The target was a DUF169 domain-containing protein from Eubacteriales.

Target sequence: MYFMDDERLREYERFMQHTPHYRPRGCGVIGIRIMDTKPPPAPYEERMGQMAAHIPFQSFRMRLNQYLKESEGNLMIFKDGRHQAAFWTAIERVGQRDYGLLSALYLLTADPRLRRIVEKRHPGGTLLFEPFCVPGCTESAYTLYCAAKDLYLGTKHLTIDDLGDAKLIPTELFRLICNAMAVRRYGLRALEIGKEE

Starting nanobody, numbered sequentially along the chain: QVQLVESGGGSVQAGGSLRLSCAASGVVSNILQMGWFRQAPGKQREFVAAILVKRGTTYYADSVKGRFTITRDNAKNTMYLQMDSLKPEDTAVYYCNAIALLSPSSFKKYWGQGTQVTVSS

The two are predicted to dock like this:
Amino acid sequence: MYFMDDERLREYERFMQHTPHYRPRGCGVIGIRIMDTKPPPAPYEERMGQMAAHIPFQSFRMRLNQYLKESEGNLMIFKDGRHQAAFWTAIERVGQRDYGLLSALYLLTADPRLRRIVEKRHPGGTLLFEPFCVPGCTESAYTLYCAAKDLYLGTKHLTIDDLGDAKLIPTELFRLICNAMAVRRYGLRALEIGKEE
Amino acid sequence: QVQLVESGGGSVQAGGSLRLSCAASGVVSNILQMGWFRQAPGKQREFVAAILVKRGTTYYADSVKGRFTITRDNAKNTMYLQMDSLKPEDTAVYYCNAIALLSPSSFKKYWGQGTQVTVSS
């Protein structure tokens, strides 16, 4: 998964992702199994807790709880000003119920190196996750790409076990991916940037 | 529809301060984010600052971080941009911006008329 700084292993990982029987390391998928429930309106912190309650992985739950505790009073929804501006531009014609597309675009707009994927959509608005080769791609950009692809297509590049490992997934990426997982499940209202239904 | 009216622009010496205001009217309950963009002559419009309406979280362009402060009065649906330590490079037309939810379930960007800010060396 994280061979972005080694060209030999980076190509090997890309090749493996297209082979039969390729399996991510660890268990759990970040993509959704949607519970057919419509929970009442809730603030961000409560919504994240609801998400964690449906993901029975202790390392992930502990990490998410610690993140929420440490972020009290200074919660950042977007990575930075560039992220929020790019995100709003990217979703101008996207419906609020298209949780898959919204969650993927939230991650893809967080890194300017992923801008081509955002811009080269199919005419119908569908994202194209063709064999990934982004010049100058960093490990963080590749991780965001994989997470976006997993949330959009249901592929298995990242696991819940991966997210629970701070040595593999730094806090900034963890925050962004958890936010995207919440968008995939509940829509933009989970980040308090959309309308409660 | 949402209407945005800027005020507070003007001329100031380098190192000075200005405070811009943007009053929102119309269907303001659908506004999700407000912000400021600016455009210098011959250049593209660039992001300056934004504030999320519900959470109050703020974002800034790197070029203004630490010098500009965005705030919002929810009761008056009015947003402010406090601009301190102004530089000649800050000279531009400043536009208030709002992102609002349209029916049926799409977003739209609304823009004010712009207010001129000129910083003399």
């Amino acid at each position: 998964m994280y061979f972005m700084d080694d060209e030999r292993l980076r190509e090997y990982e890309r090749f493996m992702q297209h082979t039969p029987h390729y399996r991510p390391r660890g268990c759990g998928v970040i993509g959704i199994r949607i519970m057919d429930t419509k929970p009442p309106p809730a603030p961000y912190e409560e919504r994240m807790g609801q998400m964690a309650a449906h993901i029975p992985f202790q390392s992930f739950r502990m990490r998410l709880n610690q993140y929420l505790k440490e972020s009290e009073g200074n919660l950042m929804i977007f990575k930075d000003g560039r992220h929020q501006a790019a995100f709003w531009t990217a979703i101008e014609r996207v419906g609020q119920r298209d949780y898959g597309l919204l969650s993927a675009l939230y991650l893809l707009t967080a890194d300017p190196r992923l801008r081509r994927i955002v811009e080269k959509r199919h005419p119908g608005g569908t994202l194209l996750f063709e064999p990934f080769c982004v010049p100058g791609c960093t490990e963080s950009a590749y991780t965001l790409y994989c997470a976006a692809k997993d949330l959009y297509l249901g592929t298995k590049h990242l696991t819940i076990d991966d997210l629970g490992d701070a040595k593999l997934i730094p806090t900034e990426l963890f925050r962004l991916i958890c936010n995207a997982m919440a968008v995939r499940r509940y829509g933009l209202r989970a980040l308090e940037i959309g309308k409660e239904e | 529809q949402v209407q945005l009216v800027e005020s507070g622009g003007g001329s100031v010496q380098a190192g000075g301060s200005l405070r811009l205001s943007c009053a929102a009217s119309g269907v303001v309950s659908n506004i999700l984010q407000m912000g400021w963009f600016r455009q210098a002559p011959g250049k593209q419009r660039e992001f300056v600052a934004a504030i999320l309406v519900k959470r109050g979280t703020t974002y800034y362009a790197d070029s203004v971080k630490g010098r500009f402060t965005i705030t919002r009065d929810n009761a008056k649906n009015t947003m402010y941009l406090q601009m301190d330590s102004l530089k000649p490079e800050d000279t531009a037309v400043y536009y208030c911006n709002a992102i609002a939810l349209l029916s049926p379930s799409s977003f739209k960007k609304y823009w004010g008329q712009g207010t001129q800010v000129t910083v003399s060396s």

All structures and effects on binding described here were computational predictions, and none was measured.

In the first round, R55H probably left the binder holding the target far less tightly. The CDR2 arginine had formed salt bridges with target E45 and E192 and rested against L75. Histidine, shorter and mostly uncharged, only grazed target Y12 in a different binding arrangement, which suggested that those bridges helped position the binder.

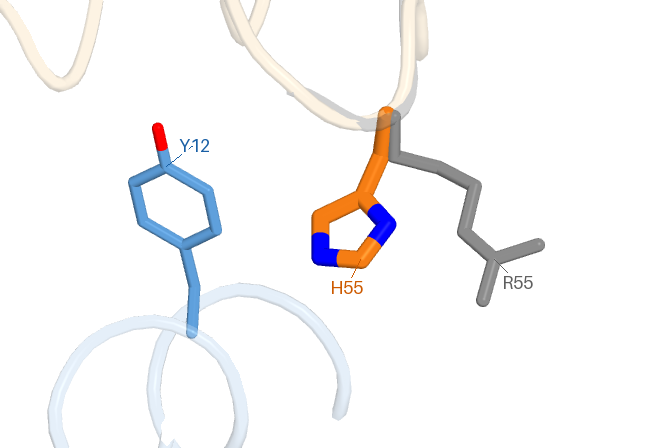
R55H beside target Y12, with the old binder overlaid on the new pose, the old side chain gray, the new one orange and target residues blue. Only one of the repeated predictions is pictured each time, with dashes for its possible hydrogen bonds; the discussion ignores those that don't recur across predictions.

Predicted affinity after V28T+K109S was sharply reduced. Binder V28, in CDR1, had made no lasting contact, whereas K109, in CDR3, had lain against target W88 and hydrogen-bonded to T89. Serine lacks that reach, but the variant could not be placed reliably, and this round did not separate the two substitutions.

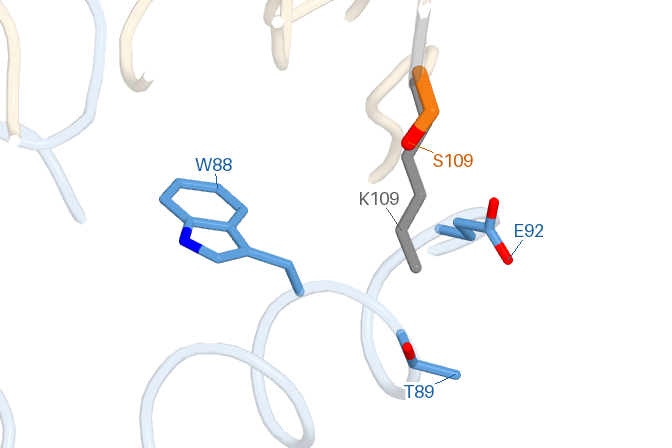
K109S near target W88, T89 and E92, with the variant overlaid on the earlier pose.

The binder was next changed by L52A+I99T, and a severe impairment of binding was predicted. Its L52, in CDR2, had nestled against target I77 and I193, and its I99, in CDR3, against W88. Both substitutions removed hydrophobic surface, a plausible reason why no dependable complex emerged, though their shares were unknown.

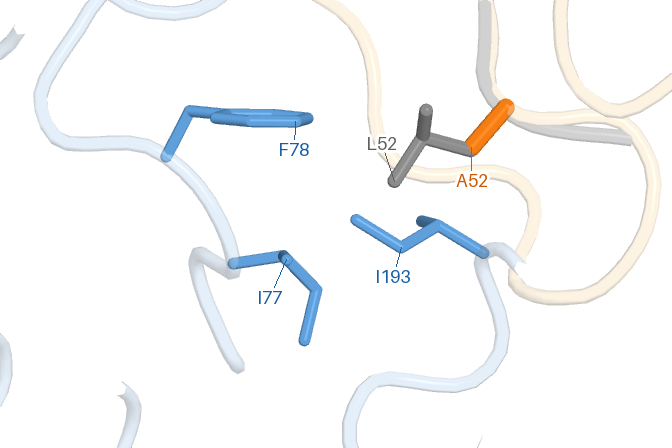
L52A near target I77, F78 and I193, with the variant overlaid on the earlier pose.

Relative to the incumbent, still the starting design, F107M greatly weakened the modelled association. This CDR3 phenylalanine had sat among target W88, I91, Q96 and L188. With methionine the binder's placement became uncertain, implying that a flexible hydrophobic chain could not replace the flat, rigid ring.

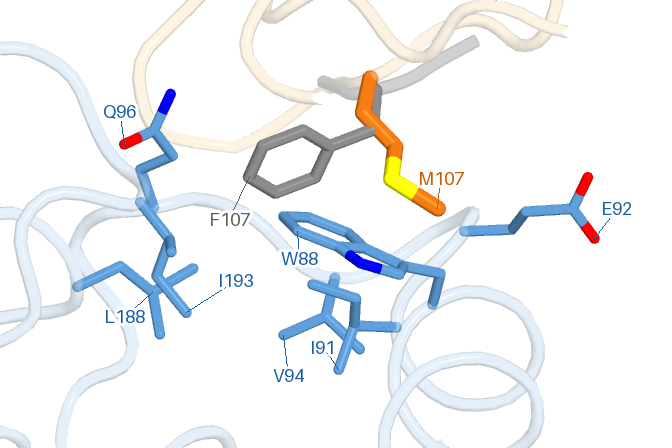
F107M near target W88, I91 and L188, with the variant overlaid on the earlier pose.

The computed outcome for A50L+Y59R was a heavy loss. In CDR2, A50 had only brushed target Q84, while Y59 had contacted M76, F78, D80, G81 and Q84 and hydrogen-bonded to the backbone of I77 and F78. The binder docked differently, with neither new residue holding on to the target. Either the added bulk or the missing tyrosine could have been responsible.

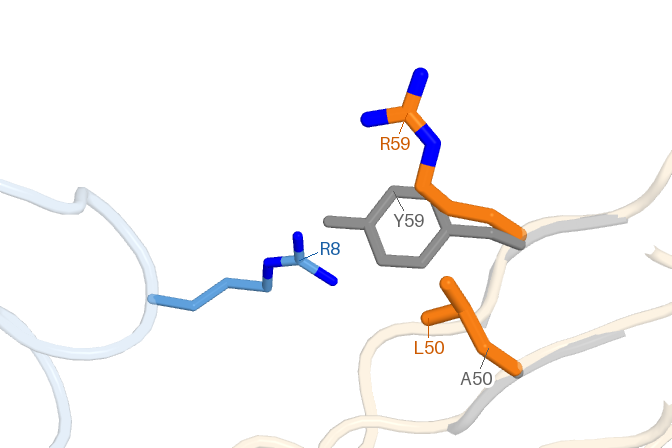
A50L+Y59R with target R8, the old binder overlaid on the new pose.

R55L+T57L probably made binding much looser. The salt bridges from binder R55 disappeared, as did the hydrogen bond from its CDR2 neighbor T57 to the backbone of target L75. The leucines instead met target Y12 and R8, respectively, in another binding mode. Losing the arginine had again coincided with relocation, although T57L might have contributed.

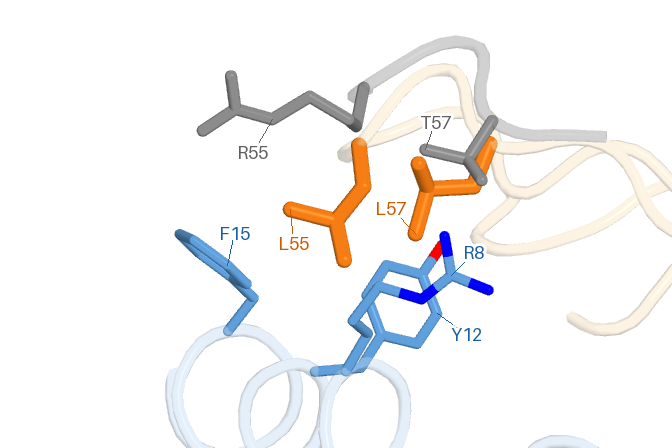
R55L+T57L near target R8, Y12 and F15, with the old binder overlaid on the new pose.

After V28T alone, predicted affinity fell steeply. Neither valine nor threonine engaged the target consistently, yet the binder moved: its L32 lost target I193 and G194, and its L52 lost I193. Direct contacts did not explain this, but the more polar residue may have altered the shape of CDR1.

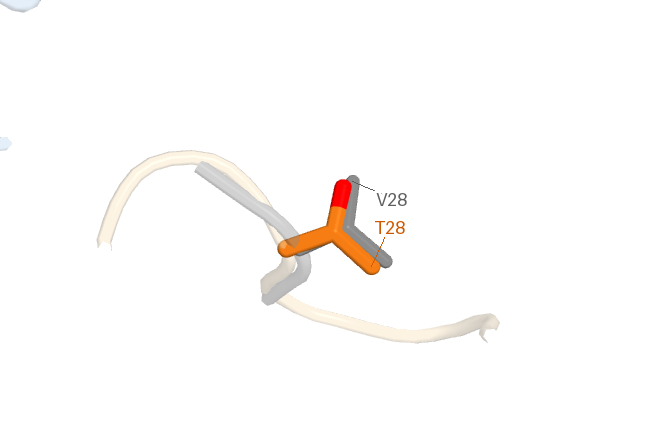
V28T, with the old binder overlaid on the new pose and no target residue close enough to draw.

The next round introduced A50L+L101A, and modelled binding was badly impaired. Binder L50 now pressed against target Q84, while shortening CDR3 residue 101 kept the contact with target K195 but gave up Q96. The binder slid, separating its L32, F47 and K54 from target I193, Q84 and E192, respectively. Crowding at one position or lost packing at the other could have caused this.

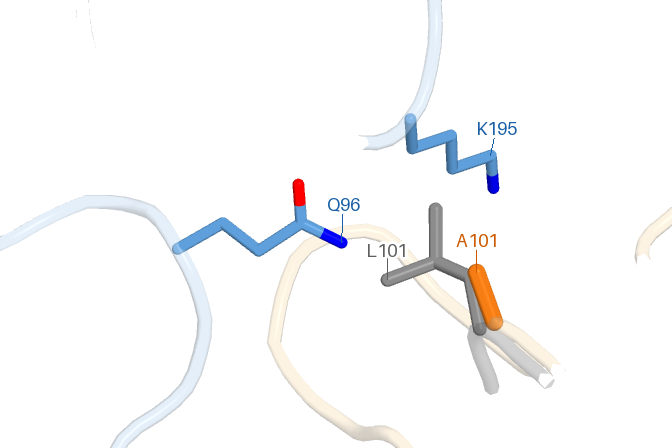
L101A beside target Q96 and K195.

Against the incumbent, Y59F was predicted to weaken the association drastically. Only a hydroxyl was removed, yet the ring left its site around target F78 and lay against R8 in a different docking. The tyrosine's hydrogen bonds to the target backbone therefore appeared essential, with aromatic bulk alone insufficient.

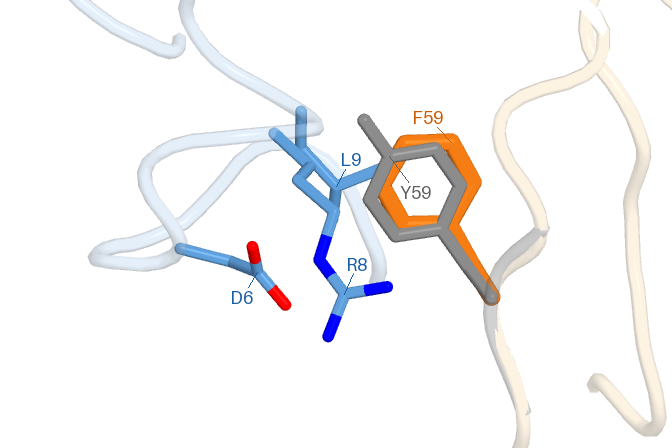
Y59F near target D6, R8 and L9, with the old binder overlaid on the new pose.

For A50F, the predicted result was a large loss. Where alanine had skimmed target Q84, phenylalanine met target P135 in a displaced complex. Binder Q33 and F47 lost their contacts with Q84, and L32 came away from target G194. Together with the leucine variants, this suggested little spare room at position 50.

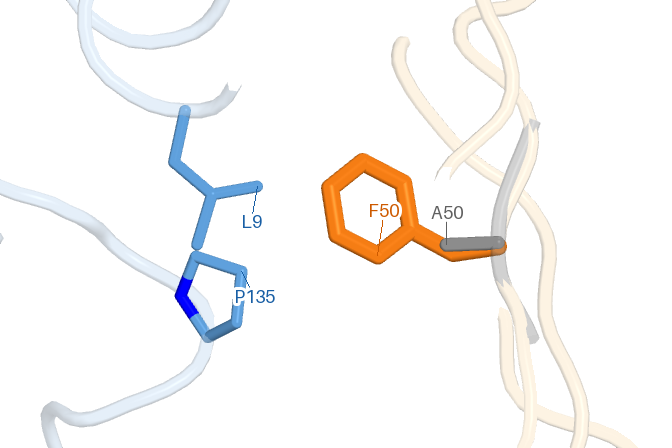
A50F near target L9 and P135, with the old binder overlaid on the new pose.

L101I+S105D probably left the binder gripping the target more tightly, and the variant became the incumbent. Isoleucine kept the contact with target K195, though not Q96. Further along CDR3, S105 had only skirted target V94, G95 and Q96, whereas aspartate lay against R97 and formed a salt bridge with it. That charge pairing was a plausible benefit, but neither substitution was tested alone.

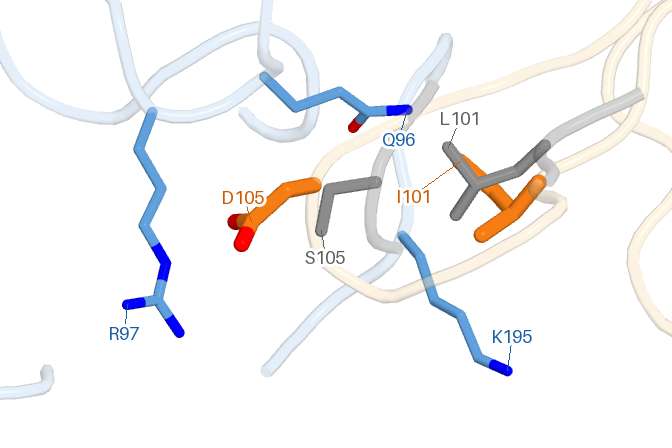
L101I+S105D beside target Q96, R97 and K195.

Predicted affinity after T57L was essentially unchanged, so the substitution was not kept. In this incumbent, threonine had only a glancing contact with target L75. Leucine settled against L75 and I193, and binder D62 gained a salt bridge with target R82, without net benefit. This tolerance pointed to R55L as the likelier cause of the R55L+T57L loss, although the background differed.

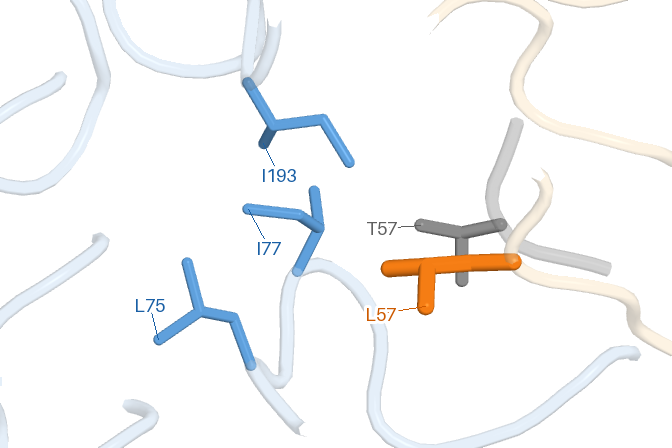
T57L beside target L75, I77 and I193.

The binder was then given K109S alone, and a major impairment was computed. In the incumbent, the lysine had lain along target W88 and E92, hydrogen-bonded to T89 and formed a salt bridge with E92. With serine, no credible complex was found. The helix and adjoining loop seemed to need both the long aliphatic stem and its charged tip.

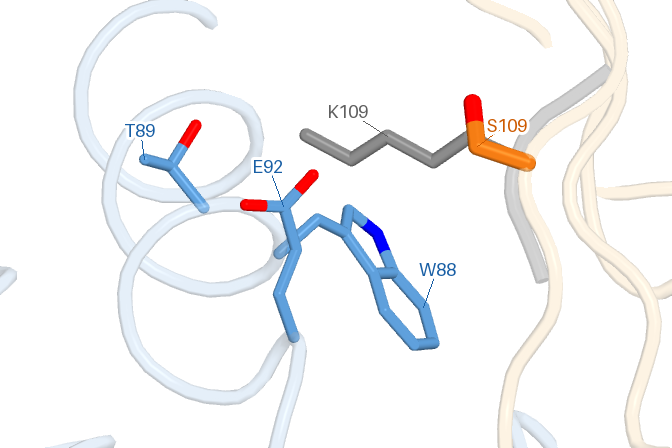
K109S near target W88, T89 and E92, with the variant overlaid on the earlier pose.

Compared with the incumbent, Q33R severely weakened the predicted association. The CDR1 glutamine had hydrogen-bonded to target Q84 and W88 while resting on the tryptophan. The arginine variant had no well-defined placement, perhaps because a longer, charged side chain that cannot accept hydrogen bonds fitted this neutral site poorly.

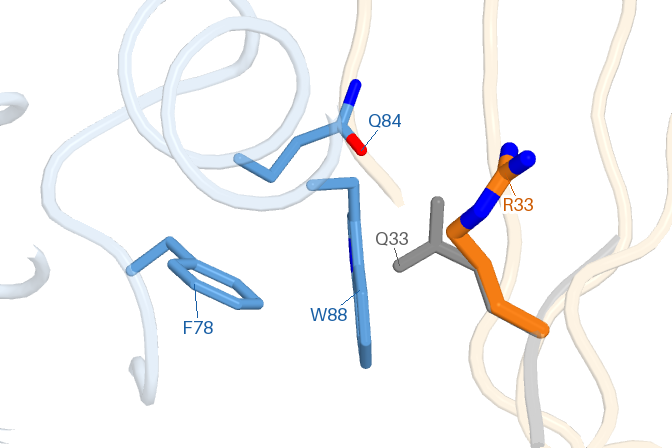
Q33R near target F78, Q84 and W88, with the variant overlaid on the earlier pose.

The modelled outcome for D105S+S106G was a wash, and the incumbent stayed. The salt bridge to target R97 vanished, leaving S105 only brushing V94. Binder residue 106, previously without a stable contact, lightly touched target V94 and Q96 as glycine. The bridge thus looked dispensable, unless the glycine compensated for it.

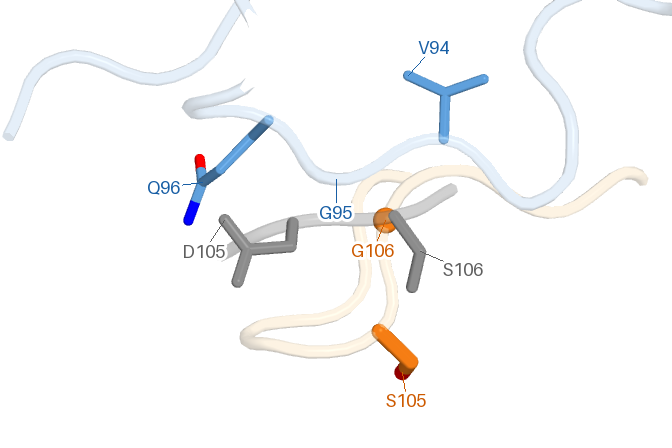
D105S+S106G near target V94, G95 and Q96, with the old binder overlaid on the new pose.

R55M+D105F probably loosened binding a great deal. It removed the charges that had paired binder R55 with target E45 and E192, and binder D105 with target R97, and the complex could not be modelled with confidence. Earlier rounds made the arginine the stronger suspect, but a bulky ring at 105 may also have hurt.

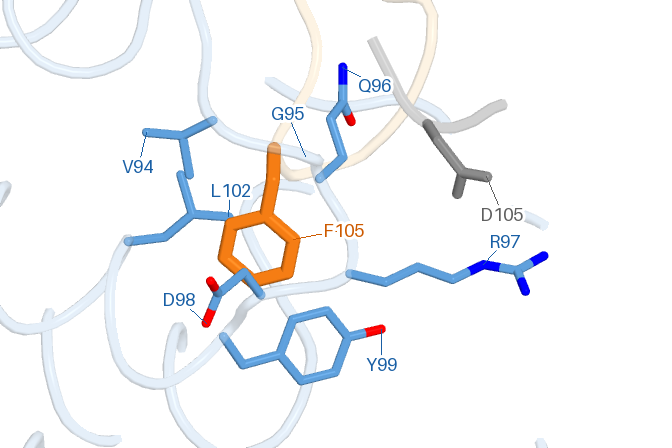
D105F near target V94, Q96, R97 and Y99, with the variant overlaid on the earlier pose.

Expected affinity after F107K dropped sharply. The incumbent's phenylalanine had contacted target W88, I91 and E92, and the lysine variant yielded no trustworthy arrangement despite that nearby glutamate. As with methionine, the missing ring was the likely cause, here perhaps compounded by placing a charge against hydrophobic residues.

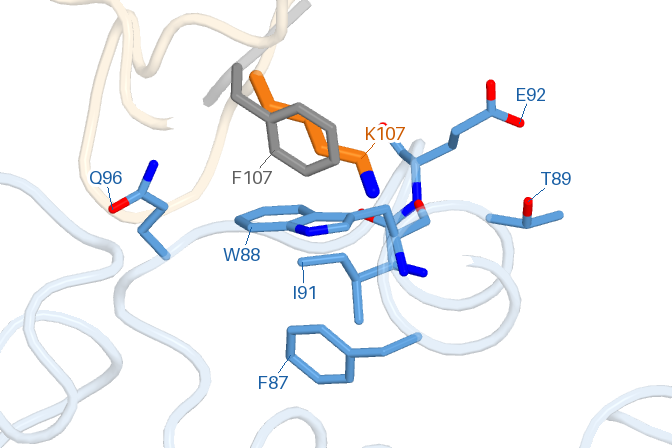
F107K near target W88, I91 and E92, with the variant overlaid on the earlier pose.

The binder was changed by K108R, which enhanced predicted binding and was kept. Neither residue at this CDR3 position made a persistent target contact. However, binder S106 now leaned on target R93, and the backbone of F107 hydrogen-bonded to that of target R93 and V94, while D105 no longer rested on R97. The arginine may have acted indirectly, by reshaping the loop.

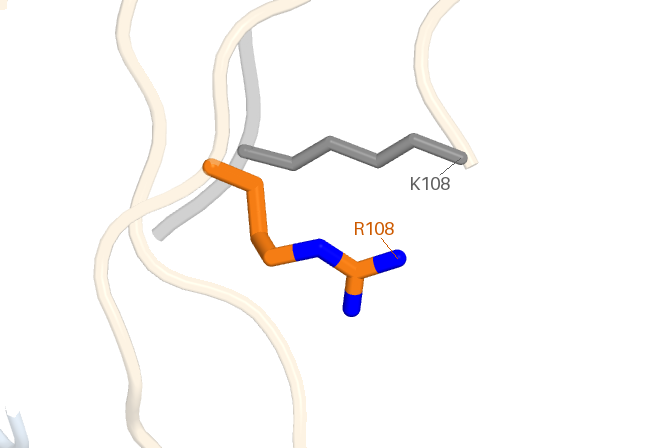
K108R, with no target residue close enough to draw.

The best design carried L101I+S105D+K108R. It had a confidently modelled interface and was predicted to bind far better than the starting nanobody.

Final sequence: QVQLVESGGGSVQAGGSLRLSCAASGVVSNILQMGWFRQAPGKQREFVAAILVKRGTTYYADSVKGRFTITRDNAKNTMYLQMDSLKPEDTAVYYCNAIAILSPDSFRKYWGQGTQVTVSS

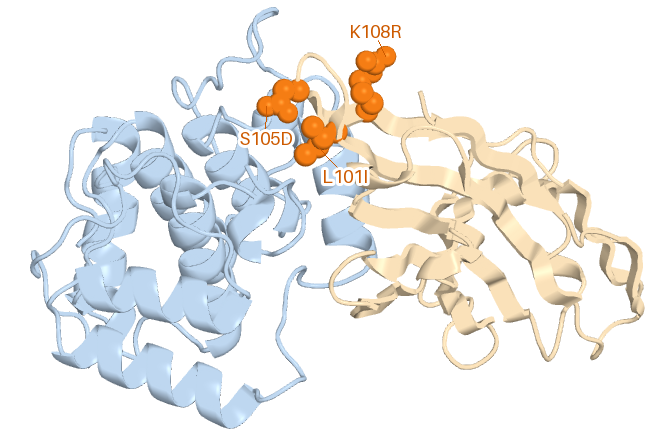
The final complex, with the target pale blue, the binder pale orange and side chains that differ from the start as orange spheres.

The predictions favored a binder built around target W88 and its helix. That surface took an aromatic ring at binder position 107, a glutamine at 33 for hydrogen bonds to target Q84 and W88, and a long, basic residue at 109 reaching target T89 and E92. In CDR2, the predictions favored tyrosine at 59, with its hydroxyl available to the target F78 backbone, and arginine at 55, facing target E45 and E192. Hydrophobic residues at binder 52, 99 and 101 covered target I193, W88 and K195, respectively, though these positions were changed only in pairs of substitutions.

The gains came from CDR3, with arginine preferred at 108 despite its lack of direct contact. Binder positions 57, 105 and 106 tolerated some change, and D105 ended up near the like charge of target E197, so its value remained uncertain. The predictions argued against bulk at binder position 50, threonine in place of V28, and trading away the ring, hydroxyl, amide or positive charges of the anchoring side chains, even for similar residues.